How does a small helical protein hold on to a surface that is oily in the middle and polar at the edges? The target, an anti-anti-sigma factor from Asanoa ferruginea, offers helices rich in hydrophobic side chains, bordered by charged and hydrogen-bonding groups. Covering the first kind is rewarding, while covering the second costs them their water.

The target sequence: MAYAAGGNGRISISGDLGASSHLSIAVHRGPSTARVVAIGEVDTNSAEQLGAAVSGVLGGPPTALTIDVAGVTFLDTAGIFVLVRAHIFATDQGSTATVVNCQPPVRRVLEIAGIFLLLTDQ

The starting binder, a 63-residue minibinder: MSERTREAARRLIELLEEQARYAEEQNEYYRENGYGERSEEYRRDAEKYKELLRQAREEVEEE

Co-folded model of the target and the binder:
């Protein structure tokens, strides 16, 4: 039986709606910090899952958000949209959103797009 | 919004425009050549990129 019973915030009883996009998200919140951990592929089918998790964090009090992409193996333009939007939204709200642990494929994508330094703590 | 953030947002808009245009061109090409299933895949991608583009433009224009 293949279903997602664990994980943070998303449970599918008969199917892996959140996990069938090959992306898993965990959210860890502190008083003024938060960490969103993404594992898998961020593409047009999964990017909104990441976006929803980030929006949930940034919709509250000012927060230093870390988006941990150590487990992200693929990122397309929809993923770039989510990350840039997160940065813009955080900055407008007096928060921060920093992408960390980019693996080589993701780093290359962000560098080619010209946004790697903007999104990371270099 | 900082200058770097504005520049990144404009770059994102350019990337989304390119992806939407590419998907539309592929949709039309495959439709005209009888590959309806592949054409439909590109049509769906084009719709997704156009929606993301609309959202990105709205957020930038609030400045």
């Amino acid at each position: 039986m293949a279903y997602a019973a664990g994980g943070n915030g998303r449970i599918s009883i008969s199917g892996d709606l959140g996990a069938s996009s090959h992306l898993s998200i965990a959210v860890h919140r502190g008083p003024s910090t938060a960490r969103v951990v993404a594992i898998g592929e961020v593409d047009t089918n999964s990017a909104e899952q990441l976006g929803a998790a980030v929006s949930g964090v940034l919709g509250g009090p000012p927060t230093a958000l870390t988006i941990d992409v150590a487990g992200v193996t693929f990122l397309d333009t929809a993923g770039i949209f989510v990350l840039v939007r997160a940065h813009i939204f955080a900055t407008d709200q007096g928060s921060t959103a920093t992408v960390v642990n980019c693996q080589p494929p993701v780093r290359r994508v962000l560098e080619i797009a010209g946004i790697f330094l903007l999104l990371t703590d270099q | 919004m900082s200058e770097r953030t504005r520049e990144a947002a404009r770059r994102l808009i350019e990337l989304l425009e390119e992806q939407a245009r590419y998907a539309e061109e592929q949709n039309e090409y495959y439709r005209e050549n009888g590959y309806g299933e592949r054409s439909e895949e590109y049509r769906r991608d084009a719709e997704k990129y156009k929606e993301l583009l609309r959202q990105a433009r709205e957020e930038v224009e609030e400045e």

All structures and binding changes here are computed, and none is measured in the lab.

At the start, the binder's first helix lays L12 against target I80, F81 and V84, with L16 and Q19 on target T77. Its second helix runs from target T44 past F81 to R85. Each trial mutates the template, meaning the best design so far.

Is L52Q+Q55I expected to keep, gain or lose binding? It is likely to gain, by a large margin. Binder L52 rests on target A78 and F81; glutamine keeps that packing and adds a hydrogen bond to the A78 backbone. Binder Q55 touches target F81 and hydrogen-bonds to R85; isoleucine gives up the bond and packs against both. Plausibly the amide finds a better partner while the hydrocarbon covers an aromatic ring and an arginine's stem, though neither mutation can claim the credit alone. Both enter the template.

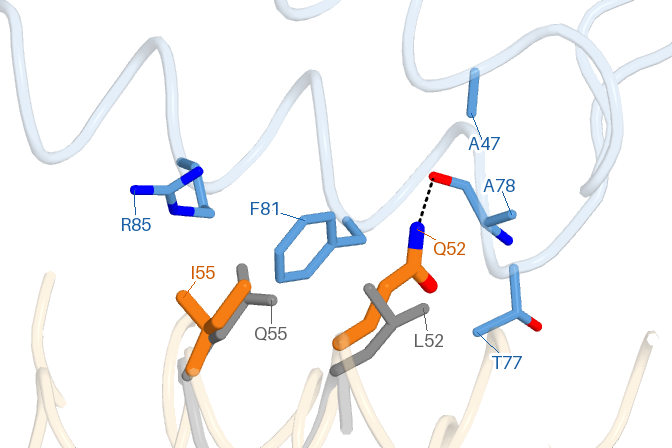
L52Q+Q55I beside target A78, F81 and R85, with old side chains gray, new ones orange and target residues blue. The close-ups each come from a single predicted structure, whose polar contacts are dashed; the text goes by what most predictions agree on, which may be fewer bonds.

Does E41L+K48H at least match the template? No, its predicted binding falls far short. Binder position 41, on the second helix, has no steady target contact as glutamate or leucine. At binder position 48, histidine still touches target T44 but lacks the lysine's hydrogen bond to that backbone. The contacts cannot tell us which mutation does the damage.

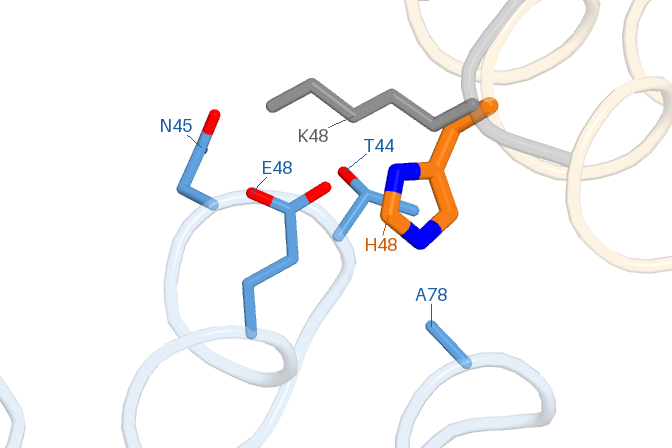
K48H near target T44, N45 and E48.

Does R4Y+E59V leave binding unchanged? No, predicted binding drops sharply, and the variant has no reliable placement on the target. In the template, binder R4 leans on target L118, and binder E59 forms a salt bridge with target R85 at the end of the second helix. Valine cannot pair with that charge, a plausible cost, but the tyrosine may also contribute.

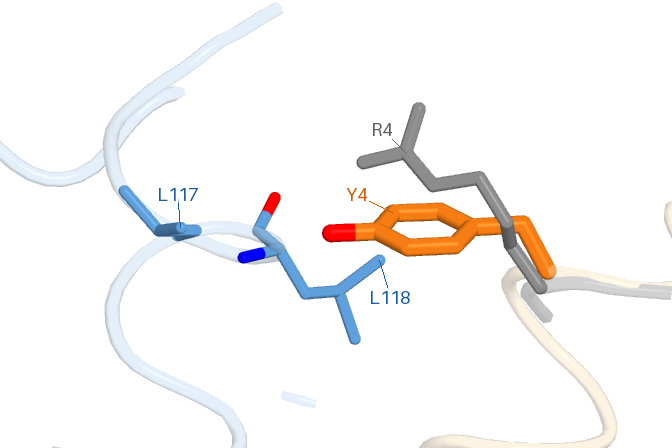
R4Y beside target L117 and L118.

What should we expect of E37R: a gain, a loss or neither? Binding is likely to stay about the same. Binder E37, early in the second helix, has no lasting contact with the target, and arginine only grazes target N8. A charge reversal this far out seems to matter little, and the template keeps its glutamate.

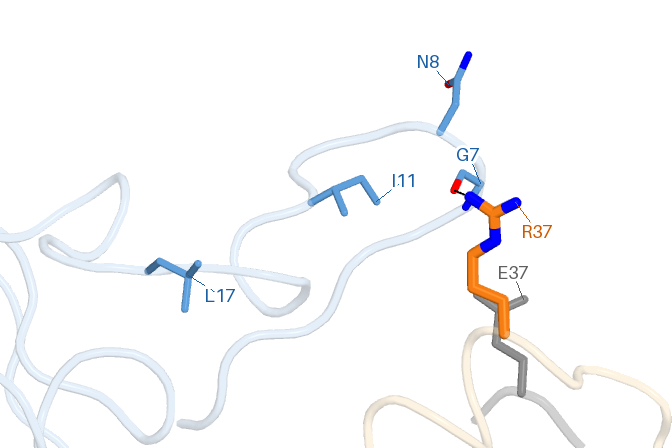
E37R with target G7, N8, I11 and L17.

We want a binder at least as good as the template, so does Q19R clear that bar? No, it is predicted to be far weaker. Binder Q19 packs against target T77, whereas the arginine variant cannot be docked with confidence. Perhaps a longer, charged side chain fits poorly against this small threonine.

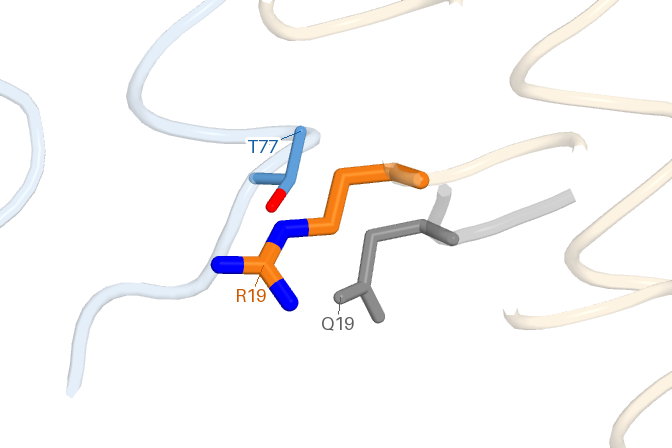
Q19R next to target T77.

Would Q19L, then, leave binding where it is? No, the computed binding again falls steeply, with no trustworthy arrangement of the complex. Leucine is uncharged and compact, so charge and length cannot explain both results. Glutamine's shape or neutral amide may suit the spot beside target T77, although its packing contact alone does not show why.

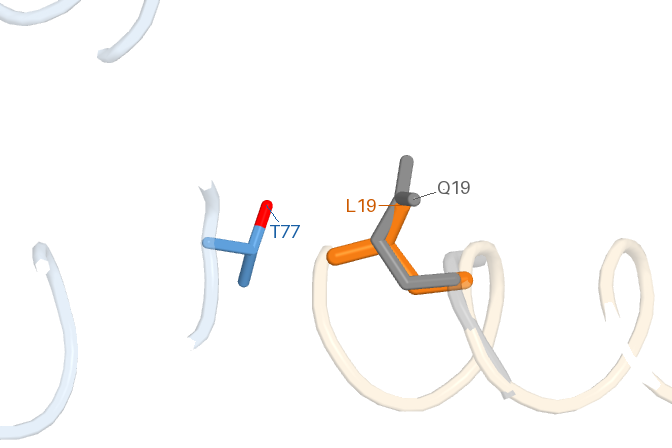
Q19L laid onto the template's pose, beside target T77.

Is L15S likely to hold, strengthen or weaken binding? It is expected to weaken it greatly, leaving the binder's position uncertain. Binder L15, on the first helix, only brushes target T77, I80 and A113. Light contact need not mean a dispensable residue: leucine may shield this largely nonpolar patch and support its own helix, both of which serine would do poorly.

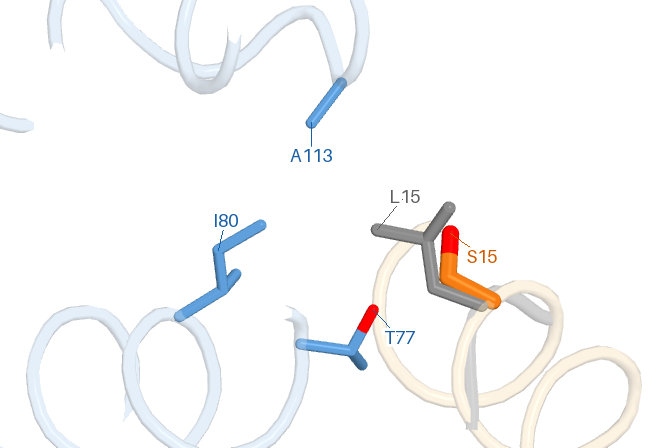
L15S laid onto the template's pose, with target T77, I80 and A113.

Can L12H+L16Q equal the template? No, the prediction is much worse and offers no convincing complex. Binder L12 sits on target I80, F81 and V84, the oily center of the site, with binder L16 alongside on T77. Polar replacements would probably pay to shed water and find little in return, though we cannot divide the cost between them.

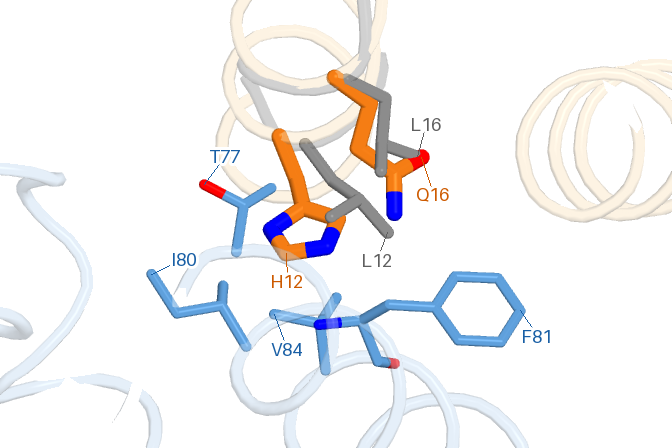
L12H+L16Q laid onto the template's pose, facing target T77, I80, F81 and V84.

Is binding the same after R4M+L15F? No, it is modelled as far lower, without a dependable pose. Methionine removes the charge from binder R4 beside target L118, and phenylalanine puts a rigid ring where binder L15 skims target I80 and A113. The ring may crowd the interface, but the methionine's effect is not separated out.

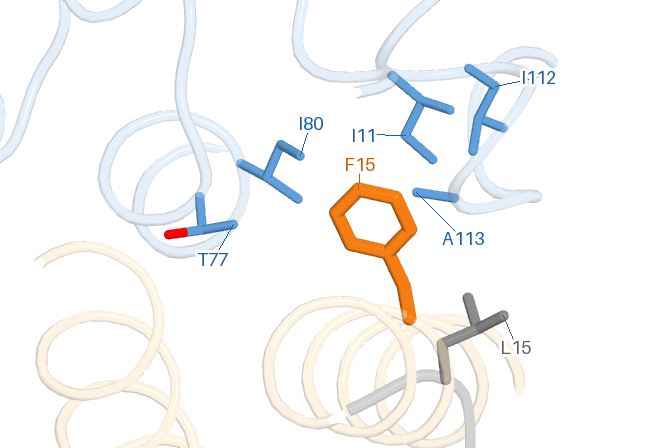
L15F among target T77, I80, I112 and A113.

Which way does L15W+I55E move binding, if at all? A large loss is likely, and no binding arrangement emerges with confidence. Tryptophan brings still more bulk to binder position 15, while glutamate puts a charge where binder I55 covers target F81 and R85. Either could hurt. Every variant that replaces L15 has fared badly, which suggests that leucine's size fits, though only serine was tried alone.

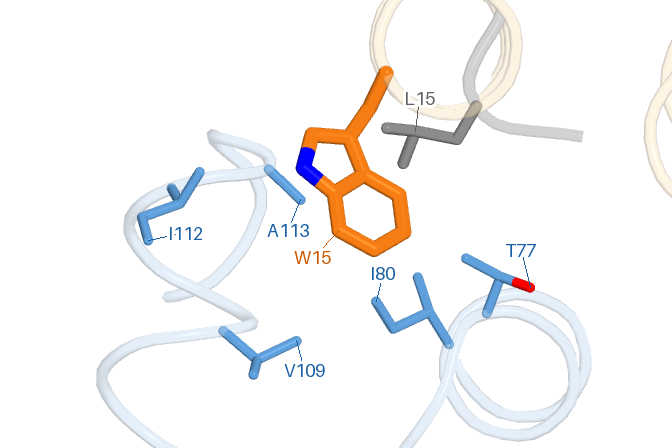
L15W with target T77, I80, V109, I112 and A113.

Does R44H meet the template's standard? Yes, and it is predicted to surpass it. Binder R44, on the second helix, makes no steady target contact, while histidine hydrogen-bonds to target N45. Nearby, binder K48 trades its bond to the target T44 backbone for a salt bridge with target E48. The shorter, less flexible histidine may be better placed to meet this polar loop. R44H joins the template.

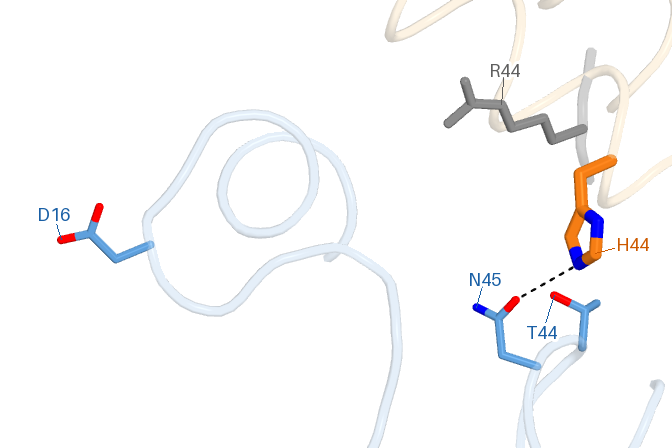
Binder mutation R44H near target D16, T44 and N45.

Does R4K leave binding as it stands? Yes, the prediction is essentially unchanged. In the current template, binder R4 hydrogen-bonds to the backbone of target L117 and packs on L118; lysine loses the bond and just reaches L118. Binder E63 also comes near the like-charged target D92. The arginine's particular contacts appear dispensable, at least with a positive charge retained. The template stays as it is.

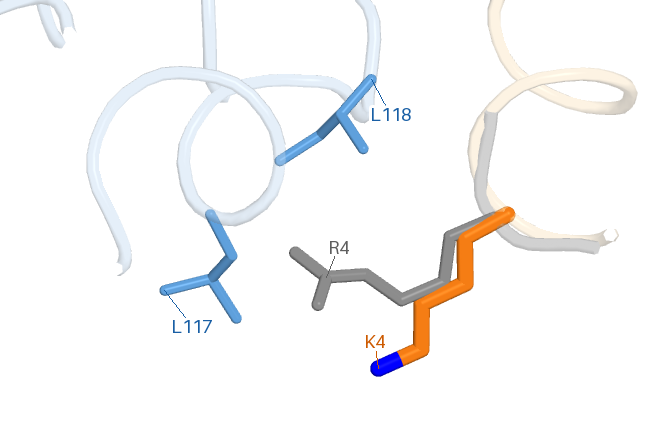
R4K alongside target L117 and L118.

Should D45Y keep, raise or lower binding? It is expected to lower it heavily, and the pose becomes unreliable. Binder D45 packs against target T44 and hydrogen-bonds to it. A short carboxylate suits a close polar partner, and a tyrosine ring probably cannot reproduce that geometry in the same space.

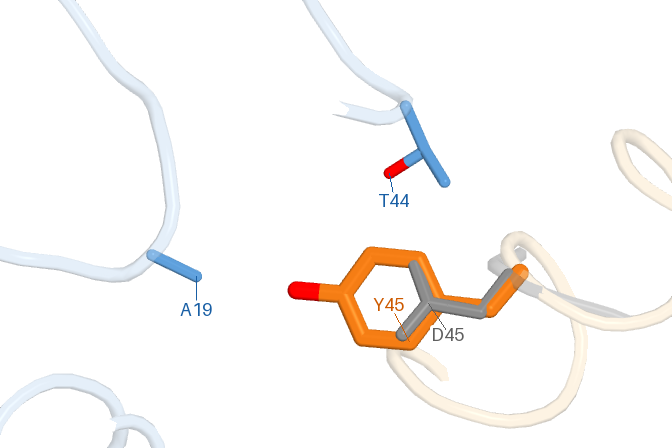
Binder mutation D45Y laid onto the template's pose, near target A19 and T44.

Is T5F+A56I at least as good as the template? No, it falls far below in predicted binding, with no credible docking. Binder T5 hydrogen-bonds to target H87 and packs on H87 and I88, while binder A56 lightly touches target F81. Phenylalanine removes the hydroxyl and both mutations add bulk, so a lost bond, crowding or both could be responsible.

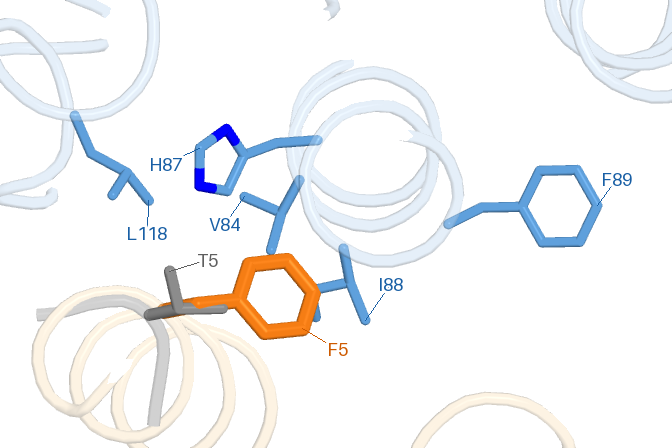
T5F laid onto the template's pose, with target V84, H87, I88 and F89.

Does binding stay level with R11Y? No, it is computed to fall a long way, and the binder's placement is in doubt. Binder R11, on the first helix, hydrogen-bonds to the backbone of target A113. Arginine's flexible reach and hydrogen-bond donors suit a backbone carbonyl, which a stiff tyrosine may be unable to meet.

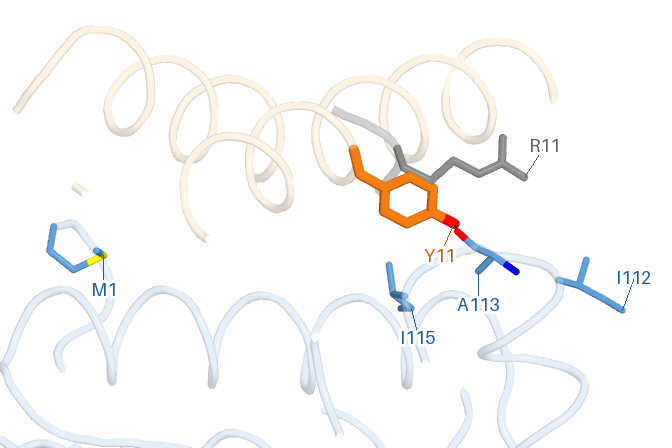
R11Y near target I112, A113 and I115.

Is K48V expected to keep, gain or lose binding? It is likely to gain. Binder K48 packs on target T44 and pairs with target E48; valine keeps the packing and gives up the salt bridge, while binder H44 gains a hydrogen bond to the target T44 backbone. An exposed salt bridge may be worth little, and a compact neighbor may let the histidine settle closer. Lysine is evidently not required here, which cautions against blaming the E41L+K48H result simply on its removal. K48V enters the template.

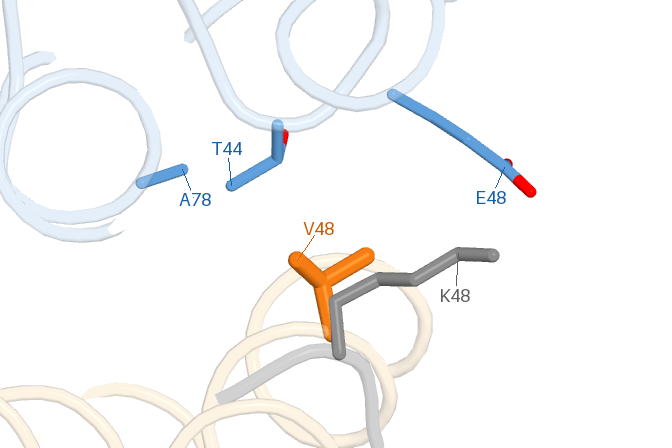
Binder mutation K48V beside target T44, E48 and A78.

The best design overall carries R44H+K48V+L52Q+Q55I, all on the second helix. It is predicted to bind far better than the start, with a confidently modelled interface.

Its sequence: MSERTREAARRLIELLEEQARYAEEQNEYYRENGYGERSEEYRHDAEVYKEQLRIAREEVEEE

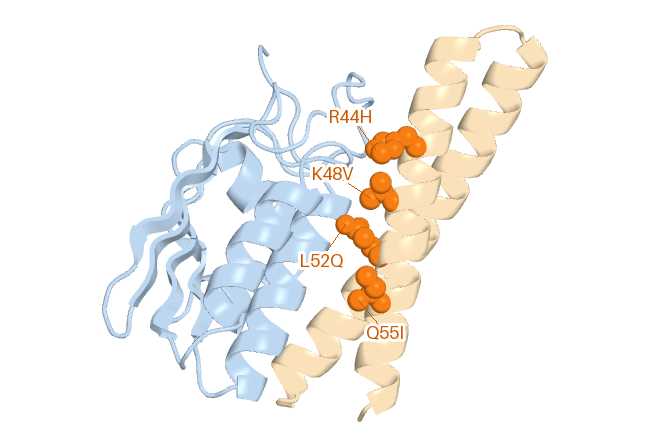
The final complex, with the target pale blue, the binder pale orange and the side chains that differ from the start as orange spheres.

So what does this target want from a binder? The predictions favor moderate-sized hydrophobic side chains over its center: binder L12, L15 and L16 around target T77, I80, F81 and V84, and binder I55 on target F81 and R85. Beside these, they favor neutral amides, with binder Q19 against target T77 and binder Q52 bonding to the target A78 backbone. At the target's T44 and N45 loop, they favor hydrogen bonds from binder H44 and D45, with compact packing from V48. Binder Y49 also packs there, though it was never varied.

At the edges, the predictions support keeping binder R11 for the target A113 backbone and, on the weaker evidence of paired mutations, binder T5 for target H87 and binder E59 for target R85. Binder position 37 tolerates arginine, and position 4 lysine. The changes to avoid, as modelled, are polar residues in place of the central leucines, arginine or leucine at binder position 19, and bulky aromatic rings where a small side chain or a well-placed hydrogen bond already fits.